Side-chain swaps in a minibinder against MntR

The target is the bacterial transcriptional regulator MntR.

Target sequence: MQEKLSSSLEDYLETIYNFIEENKSIRAIDISHALNVSRASVTEALKKLASKNLINYGRYDVISMTEEGKKQAVSVISKHKALHHFFESILGLSPEEASENACRIEHVISENALDRIVAFTEYQTRRSEEIETFKKTYTGK

Starting minibinder: SKEELRLRARMFRIAVIMFEFSLNKLRKTYREIIEKNGGKFTPEDEKEFEKAYEKLKKSFRELVDAIKKLIEAIEKEAQ

Co-folded model of the target and the binder:
Amino acid sequence: MQEKLSSSLEDYLETIYNFIEENKSIRAIDISHALNVSRASVTEALKKLASKNLINYGRYDVISMTEEGKKQAVSVISKHKALHHFFESILGLSPEEASENACRIEHVISENALDRIVAFTEYQTRRSEEIETFKKTYTGK
Amino acid sequence: SKEELRLRARMFRIAVIMFEFSLNKLRKTYREIIEKNGGKFTPEDEKEFEKAYEKLKKSFRELVDAIKKLIEAIEKEAQ
Repeated sequence: MQEKLSSSLEDYLETIYNFIEENKSIRAIDISHALNVSRASVTEALKKLASKNLINYGRYDVISMTEEGKKQAVSVISKHKALHHFFESILGLSPEEASENACRIEHVISENALDRIVAFTEYQTRRSEEIETFKKTYTGK
Repeated sequence: SKEELRLRARMFRIAVIMFEFSLNKLRKTYREIIEKNGGKFTPEDEKEFEKAYEKLKKSFRELVDAIKKLIEAIEKEAQ
């Protein structure tokens, strides 16, 4: 059985993917700065990702992603985008709170639950009147 | 792979939703300004409209990127 990747390791994978998509070379120090973690922590995380066949991390600190690594990164990124939009646009959270909750939940939500959130968001986007009514009437406690 | 296609389709669906939402927001903003001021824009109204327009432009760029990547994944699977 393949174990689920930890939330910390998924954050590293997402960061590496974003660097690659921006056509940036990737070094441990760049990741350390982006995630505000020690370079020792970065090196340990990179070794774990490589052992799981999600990245290539070899001599001379060259980093590239495997196809499986890219697939897992895109999965996490898609969850982040869907959750952020849902929290902010449908539920009416501030951009900051929406981002924070998206970051926390993207690592643990199932594919099926995420897909249902996307479907519900799509449905509700076409019924903006109902969403505005909900946001105006919600008082929170 | 089929899983890559599924994920790219999800990303595209999300991008479409966000674009539609941004378009609706821009239209709503415009209607509110017109109804409030009888068709006259104040400097504050211009800033609010520009803010909604920038969000729409951003969502369109993301939509274009999402469909480009979906097309690339389809072409790779067809090889």

All structures and changes in binding described here are computed predictions, not measurements.

1. Problem: In the starting design, binder Glu20, on the first helix, rests against target Thr125 and forms a salt bridge with target Arg126. What does E20Y do? Solution: Predicted binding is unchanged, and the starting design remains the running best. The tyrosine keeps the Thr125 contact but gives up the salt bridge, which suggests that this charge pair is dispensable.

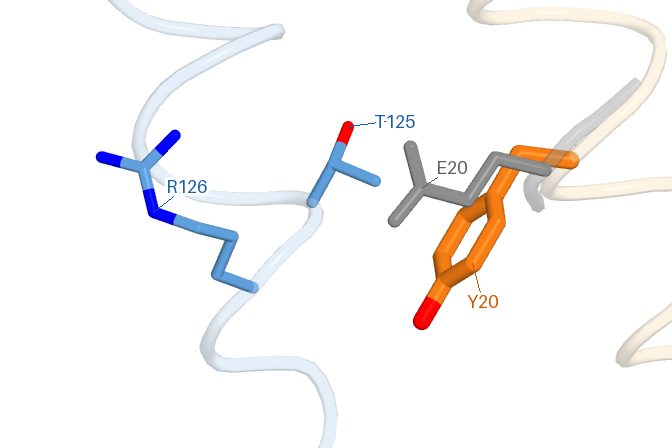
E20Y beside target Thr125 and Arg126, with the old side chain gray, the new one orange and target residues blue. The close-ups each come from a single predicted structure, whose polar contacts are dashed; the text follows the consensus of the predictions, so the two can differ.

2. Problem: Binder Met18, also on the first helix, lies against target His85. How does M18I fare? Solution: The swap is predicted to strengthen binding, and this variant becomes the running best. Isoleucine meets the same histidine, so the contacts alone do not explain the gain. A branched, less flexible side chain may lose less freedom on settling against the ring.

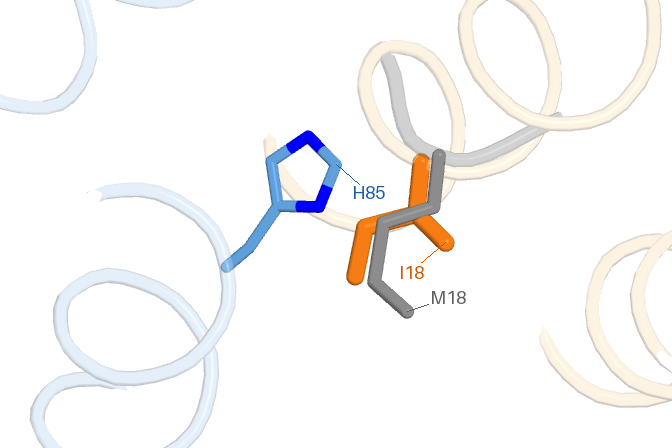
M18I next to target His85.

3. Problem: Binder Met11 reaches from the first helix to target Val74, Ser78 and Lys81. What follows from M11A? Solution: The swap is predicted to destabilize the complex greatly and is discarded. Alanine makes no lasting contact, and neighboring binder Arg10 sits less snugly against target Ser78. A methyl group is probably too short to cover the surface that methionine fills.

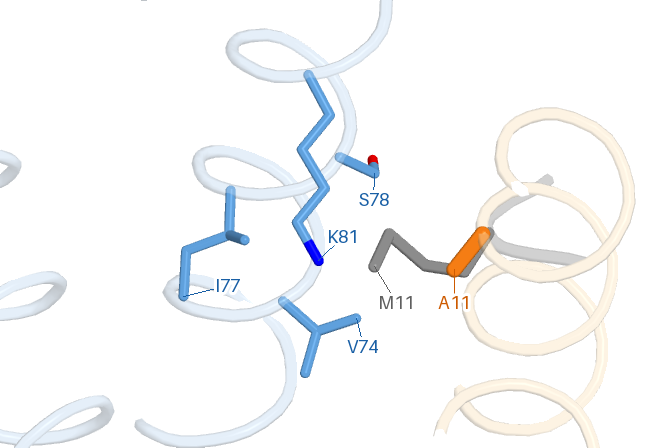
M11A with target Val74, Ile77, Ser78 and Lys81.

4. Problem: Binder Val64, on the second helix, has no stable contact with MntR. Does V64A make a difference? Solution: Predicted binding stays level, so the running best keeps its valine. Alanine also stays clear of the target, and the binder's fold appears to tolerate the smaller side chain.

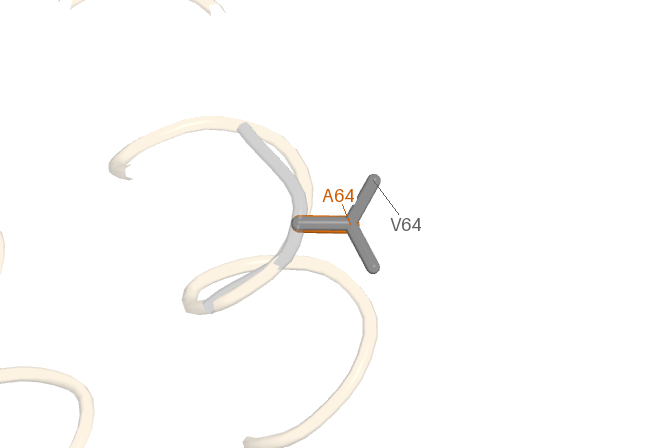
V64A, with no target residue near enough to be drawn.

5. Problem: Binder Arg6 pairs with target Glu111, binder Arg13 lies over target Val118 and Ala119 while pairing with Glu122, and binder Ile18 meets target His85. What happens with R6K, R13V and I18T together? Solution: By the model, this variant is far less likely to bind, and it is dropped. The lysine finds a salt bridge with target Asp115, but the valine only grazes Val118 and Glu122, and the threonine hardly reaches His85. Lost charge pairing and nonpolar contact are plausible causes, though no single swap can be blamed.

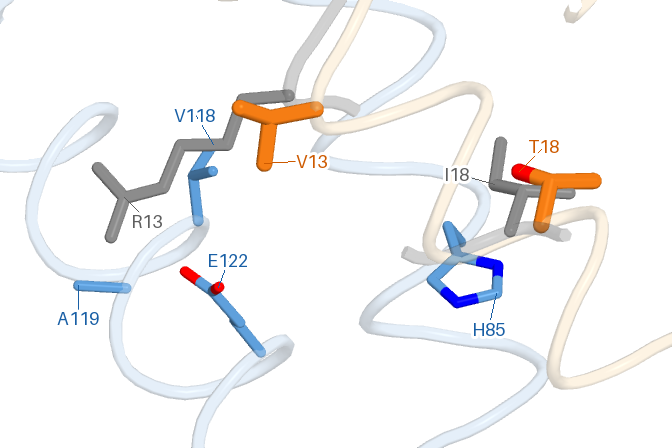
R13V and I18T with target His85, Val118, Ala119 and Glu122.

6. Problem: Binder Arg10, on the first helix, hydrogen-bonds to target Ser78, presses against Ser78 and Leu114, and forms salt bridges with Glu111 and Asp115. What is the effect of R10T? Solution: Predicted binding is sharply reduced, so the arginine stays. Threonine holds none of these contacts. It likely lacks both the length to reach across Leu114 and the positive charge that suits the acidic residues.

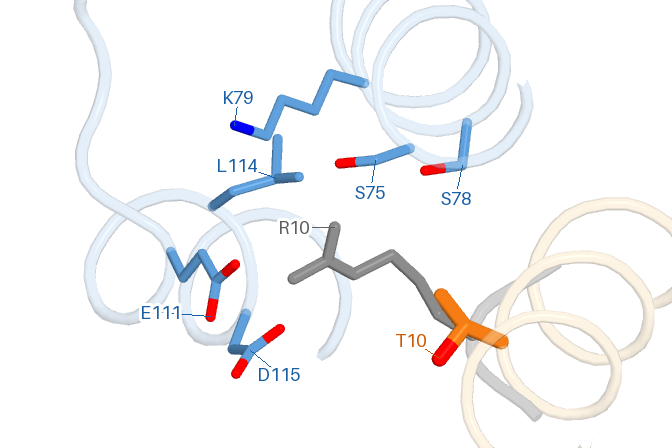
R10T with target Ser78, Glu111, Leu114 and Asp115.

7. Problem: Binder Arg13 covers target Val118 and Ala119 and forms a salt bridge with Glu122. How does R13Y compare? Solution: It is predicted to weaken binding and is not kept. Tyrosine lies against Val118 and Glu122 and hydrogen-bonds to the glutamate, but the salt bridge and the Ala119 contact are gone. A neutral hydroxyl seems a poorer partner for this carboxylate than a charged guanidinium group.

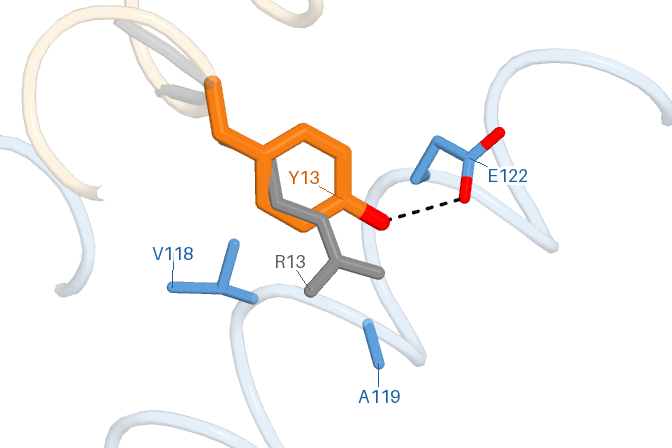
R13Y beside target Val118, Ala119 and Glu122.

8. Problem: Along the first helix, binder Glu4 sits near the like-charged target Glu67, binder Glu20 touches target Thr125, and binder Lys28 pairs with target Glu132. What comes of E4S, E20L and K28F together? Solution: Predicted binding is about the same, and the running best stands. The serine brushes target Lys71, the leucine keeps the Thr125 contact, and the phenylalanine only skims Glu132. Removing a repulsion may offset losing a salt bridge, or both may matter little at the ends of the interface.

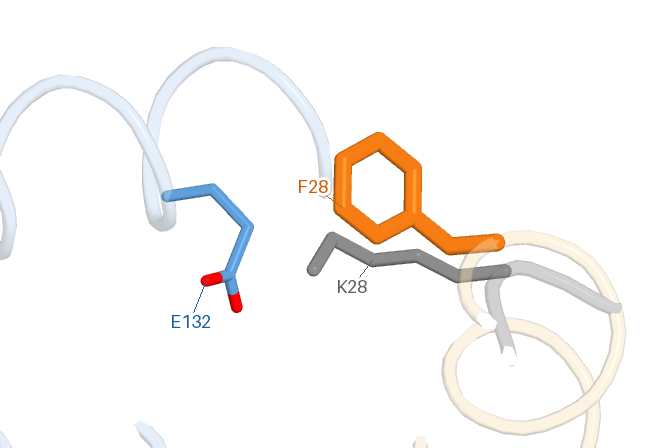
K28F near target Glu132.

9. Problem: Binder Ile18 touches target His85, binder Phe21 lies against target His85 and Ser89, and binder Glu77, on the second helix, has no lasting target contact. What do I18M, F21Y and E77A do together? Solution: They leave predicted binding essentially unchanged, and none is carried forward. Methionine and tyrosine keep their predecessors' partners, and alanine stays off the target. Since isoleucine outperformed methionine earlier, another swap may be compensating, but this variant cannot establish that.

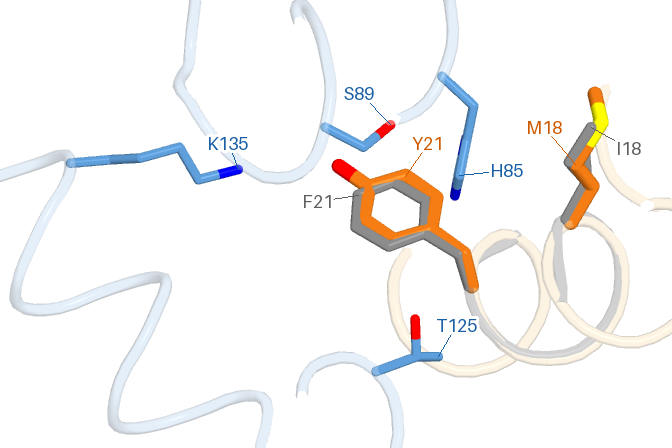
F21Y and I18M with target His85, Ser89, Thr125 and Lys135.

10. Problem: Binder Asn24, on the first helix, makes only glancing contact with target Thr125. What does N24H change? Solution: No real shift in binding is predicted, and asparagine is retained. Histidine finds no consistent partner, so the original contact probably contributes little.

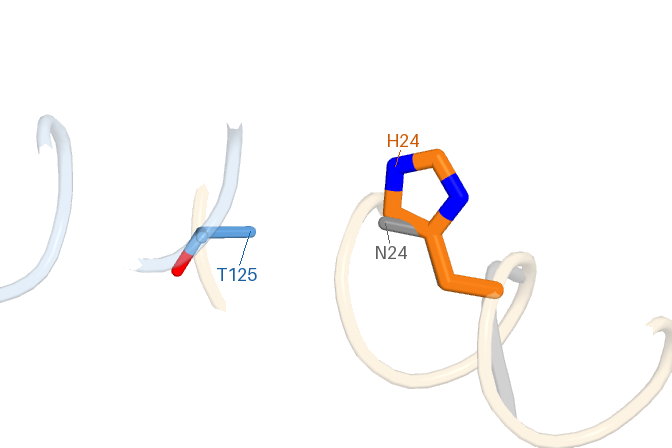
N24H near target Thr125.

11. Problem: The ring of binder Phe21 rests on target His85 and Ser89. What is the result of F21G? Solution: Predicted binding holds roughly steady, and the running best is unaltered. Glycine loses those contacts and merely brushes target Thr125. The contacts do not explain why removing a ring, and putting glycine in a helix, costs so little.

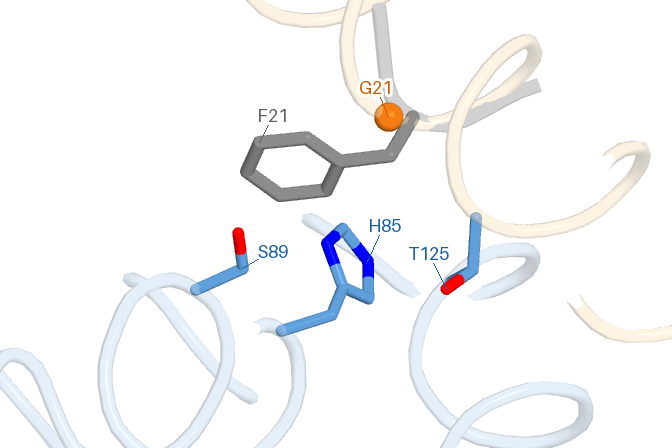
F21G with target His85, Ser89 and Thr125.

12. Problem: Early in the first helix, binder Glu3 has no stable target contact, binder Glu4 lies near target Glu67, and binder Arg8 touches target Val74. How do E3D, E4Q and R8E fare together? Solution: The variant is about as likely to bind, by the model, and is set aside. The aspartate forms a salt bridge with target Lys71, the glutamine leans on that same lysine, and the new glutamate scarcely reaches Val74. These small gains and losses may cancel, or this end of the helix may simply be permissive.

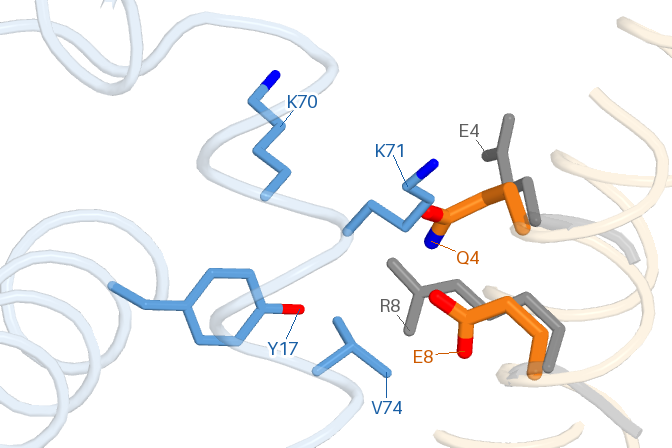
E4Q and R8E with target Tyr17, Lys70, Lys71 and Val74.

13. Problem: Binder Arg6 pairs with target Glu111, binder Arg10 engages target Ser78, Glu111, Leu114 and Asp115, and binder Ile17 lies against target Glu122. What follows from R6N, R10I and I17N? Solution: The combination is predicted to diminish binding and is dropped. Binder Asn6 loses touch with the target, and binder Ile10 only grazes Ser78 and Asp115. Binder Asn17 hydrogen-bonds to the backbone of target Val118 and contacts Thr121 and Glu122. Losing the arginine salt bridges probably outweighs that new bond, although the effects cannot be separated here.

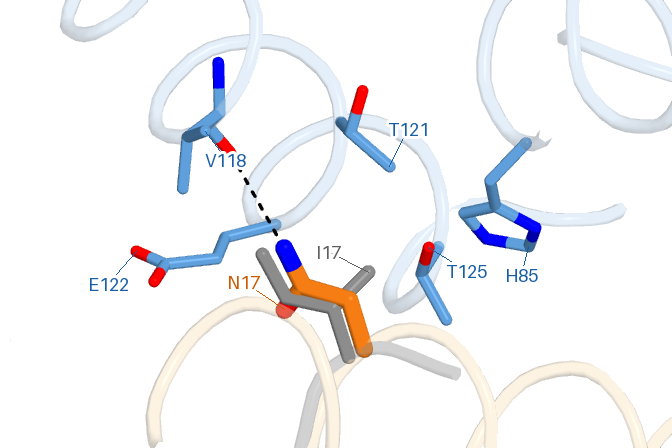
I17N with target Val118, Thr121 and Glu122.

14. Problem: Binder Arg10 lies across target Leu114, with a hydrogen bond to Ser78 and salt bridges to Glu111 and Asp115. What does R10W do? Solution: A large drop in binding is predicted, and arginine remains. Tryptophan contacts target Leu114, Asp115 and Val118, but forms neither the hydrogen bond nor the salt bridges. Together with the threonine and isoleucine variants, this suggests that the site needs charge and hydrogen bonding, which bulk cannot replace.

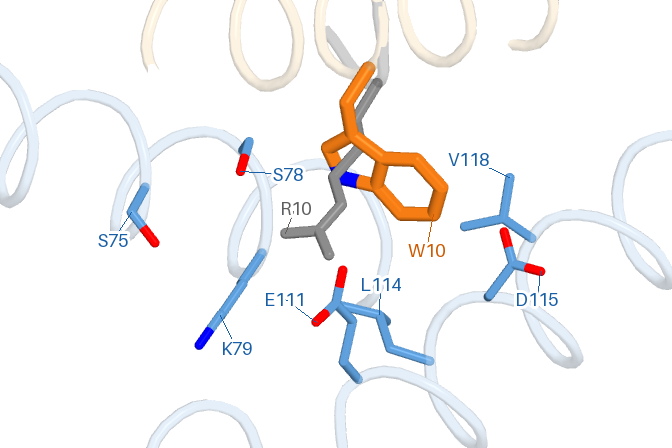
R10W with target Ser78, Glu111, Leu114, Asp115 and Val118.

15. Problem: Binder Met11 contacts target Val74, Ser78 and Lys81, binder Ile18 contacts target His85, and binder Ile33, on the first helix, has no lasting target contact. What happens with M11A, I18D and I33M? Solution: The swaps are predicted to destabilize the complex severely and are discarded. The model cannot place this binder reliably, so its new contacts are unknown. M11A was very costly alone and could account for the result, while the shares of the other swaps remain unclear.

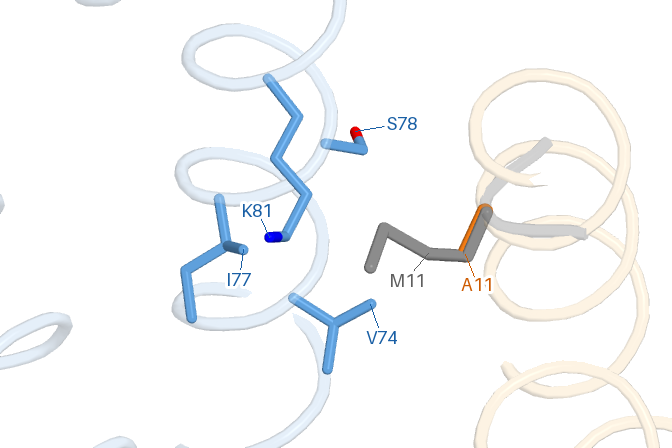
M11A, overlaid on the running best's pose, with target Val74, Ile77, Ser78 and Lys81.

16. Problem: Binder Met11 spans target Val74, Ser78 and Lys81. How does M11E fare? Solution: Predicted binding is greatly reduced, and methionine is kept. No trustworthy arrangement of the complex emerges, so any explanation is tentative. Although glutamate could in principle pair with Lys81, this result and the alanine one suggest that the site needs a side chain that is both long and nonpolar.

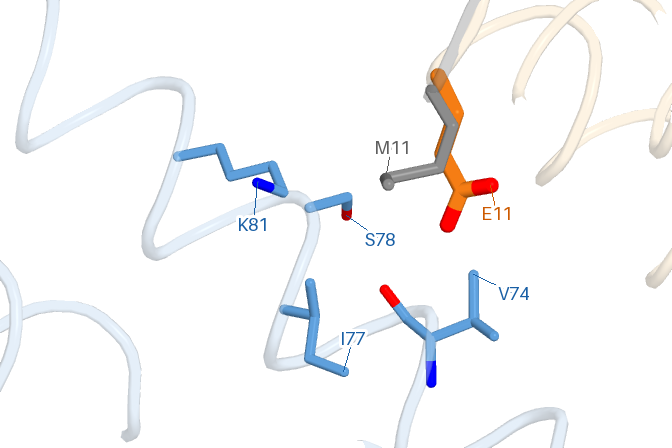
M11E, superimposed on the running best's pose, with target Val74, Ile77, Ser78 and Lys81.

17. Problem: Binder Glu20 touches target Thr125, binder Phe21 rests on target His85 and Ser89, and nearby binder Lys25 has no stable target contact. What do E20T, F21Y and K25Q do together? Solution: They are predicted to boost binding, and all three enter the new running best. Threonine and tyrosine keep the same partners, glutamine lightly touches target Glu132, and binder Lys28 loses its salt bridge to that glutamate. These contacts offer no clear explanation, and no swap can take the credit alone.

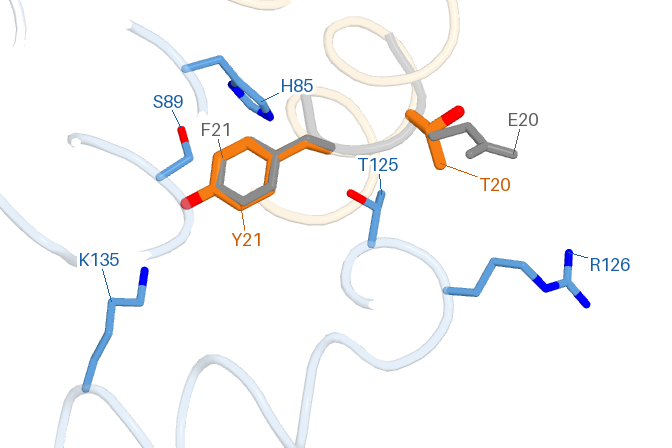
F21Y and E20T with target His85, Ser89, Thr125 and Arg126.

18. Problem: Binder Glu4 lies against target Lys71 and close to the like-charged target Glu67. What is the effect of E4L? Solution: Predicted binding is unchanged, so the running best keeps its glutamate. Leucine retains the Lys71 contact and removes the like-charge pairing. As the serine and glutamine variants also suggest, that repulsion probably costs little.

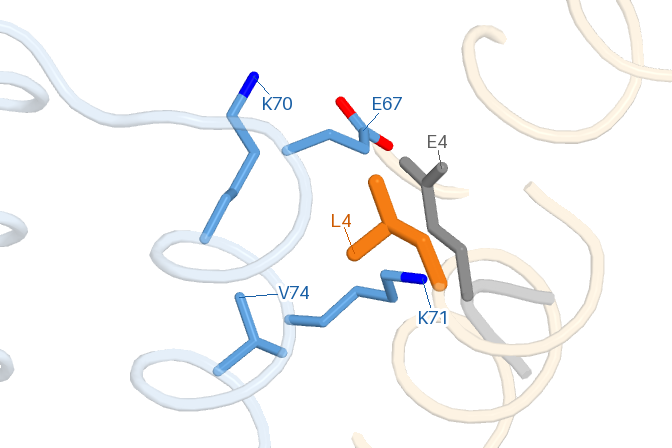
E4L with target Glu67, Lys70, Lys71 and Val74.

19. Problem: Binder Tyr21 lies against target His85 and Ser89. What does Y21Q do? Solution: The swap is predicted to weaken binding and is not adopted. Glutamine still meets His85 but loses Ser89. A flat ring may suit this surface better than a flexible amide, yet glycine was tolerated in an earlier running best, so the lost contact is at most a partial explanation.

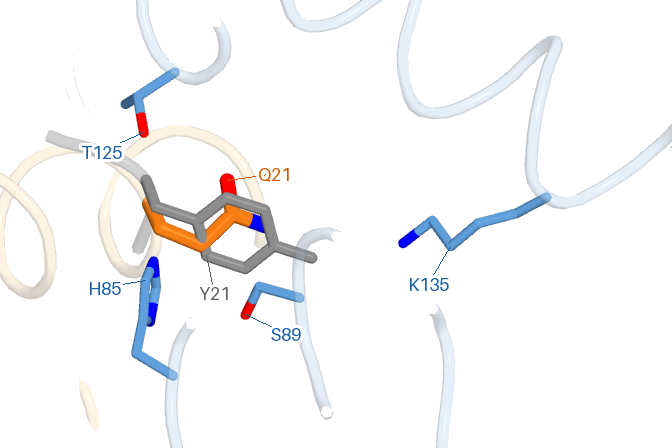
Y21Q with target His85, Ser89, Thr125 and Lys135.

The best design overall is variant 17, which carries M18I, E20T, F21Y and K25Q. It is predicted to bind much more strongly than the starting design, and its interface is modelled with confidence.

Final minibinder: SKEELRLRARMFRIAVIIFTYSLNQLRKTYREIIEKNGGKFTPEDEKEFEKAYEKLKKSFRELVDAIKKLIEAIEKEAQ

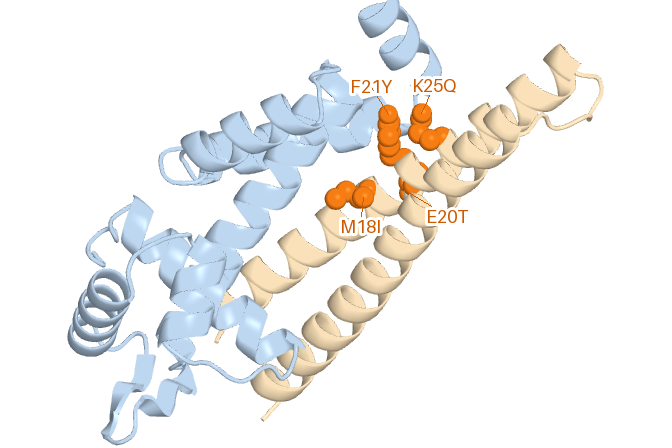
The whole final complex, with the target pale blue, the binder pale orange and side chains that differ from the start as orange spheres.

Against MntR, the predictions favor a binder whose first helix is anchored at positions 10 and 11. Binder position 10 calls for arginine, which hydrogen-bonds to target Ser78, lies across Leu114 and pairs with Glu111 and Asp115. Binder position 11 calls for a long nonpolar side chain such as methionine, against target Ser78 and Lys81. Arginine is also favored at binder position 13, opposite target Glu122, and isoleucine at binder position 18, against target His85. At binder position 21, tyrosine is preferred to glutamine, though a ring is not always required, and its benefit appears only in combination with binder Thr20 and Gln25. Binder Leu7 and Ile14 also sit in the interface, but their importance is untested.

The predictions argue against uncharged replacements for binder Arg10 or Arg13, and against shortening binder Met11 or making it acidic. They leave more freedom at binder positions 4, 20, 24 and 64, where single swaps change predicted binding little.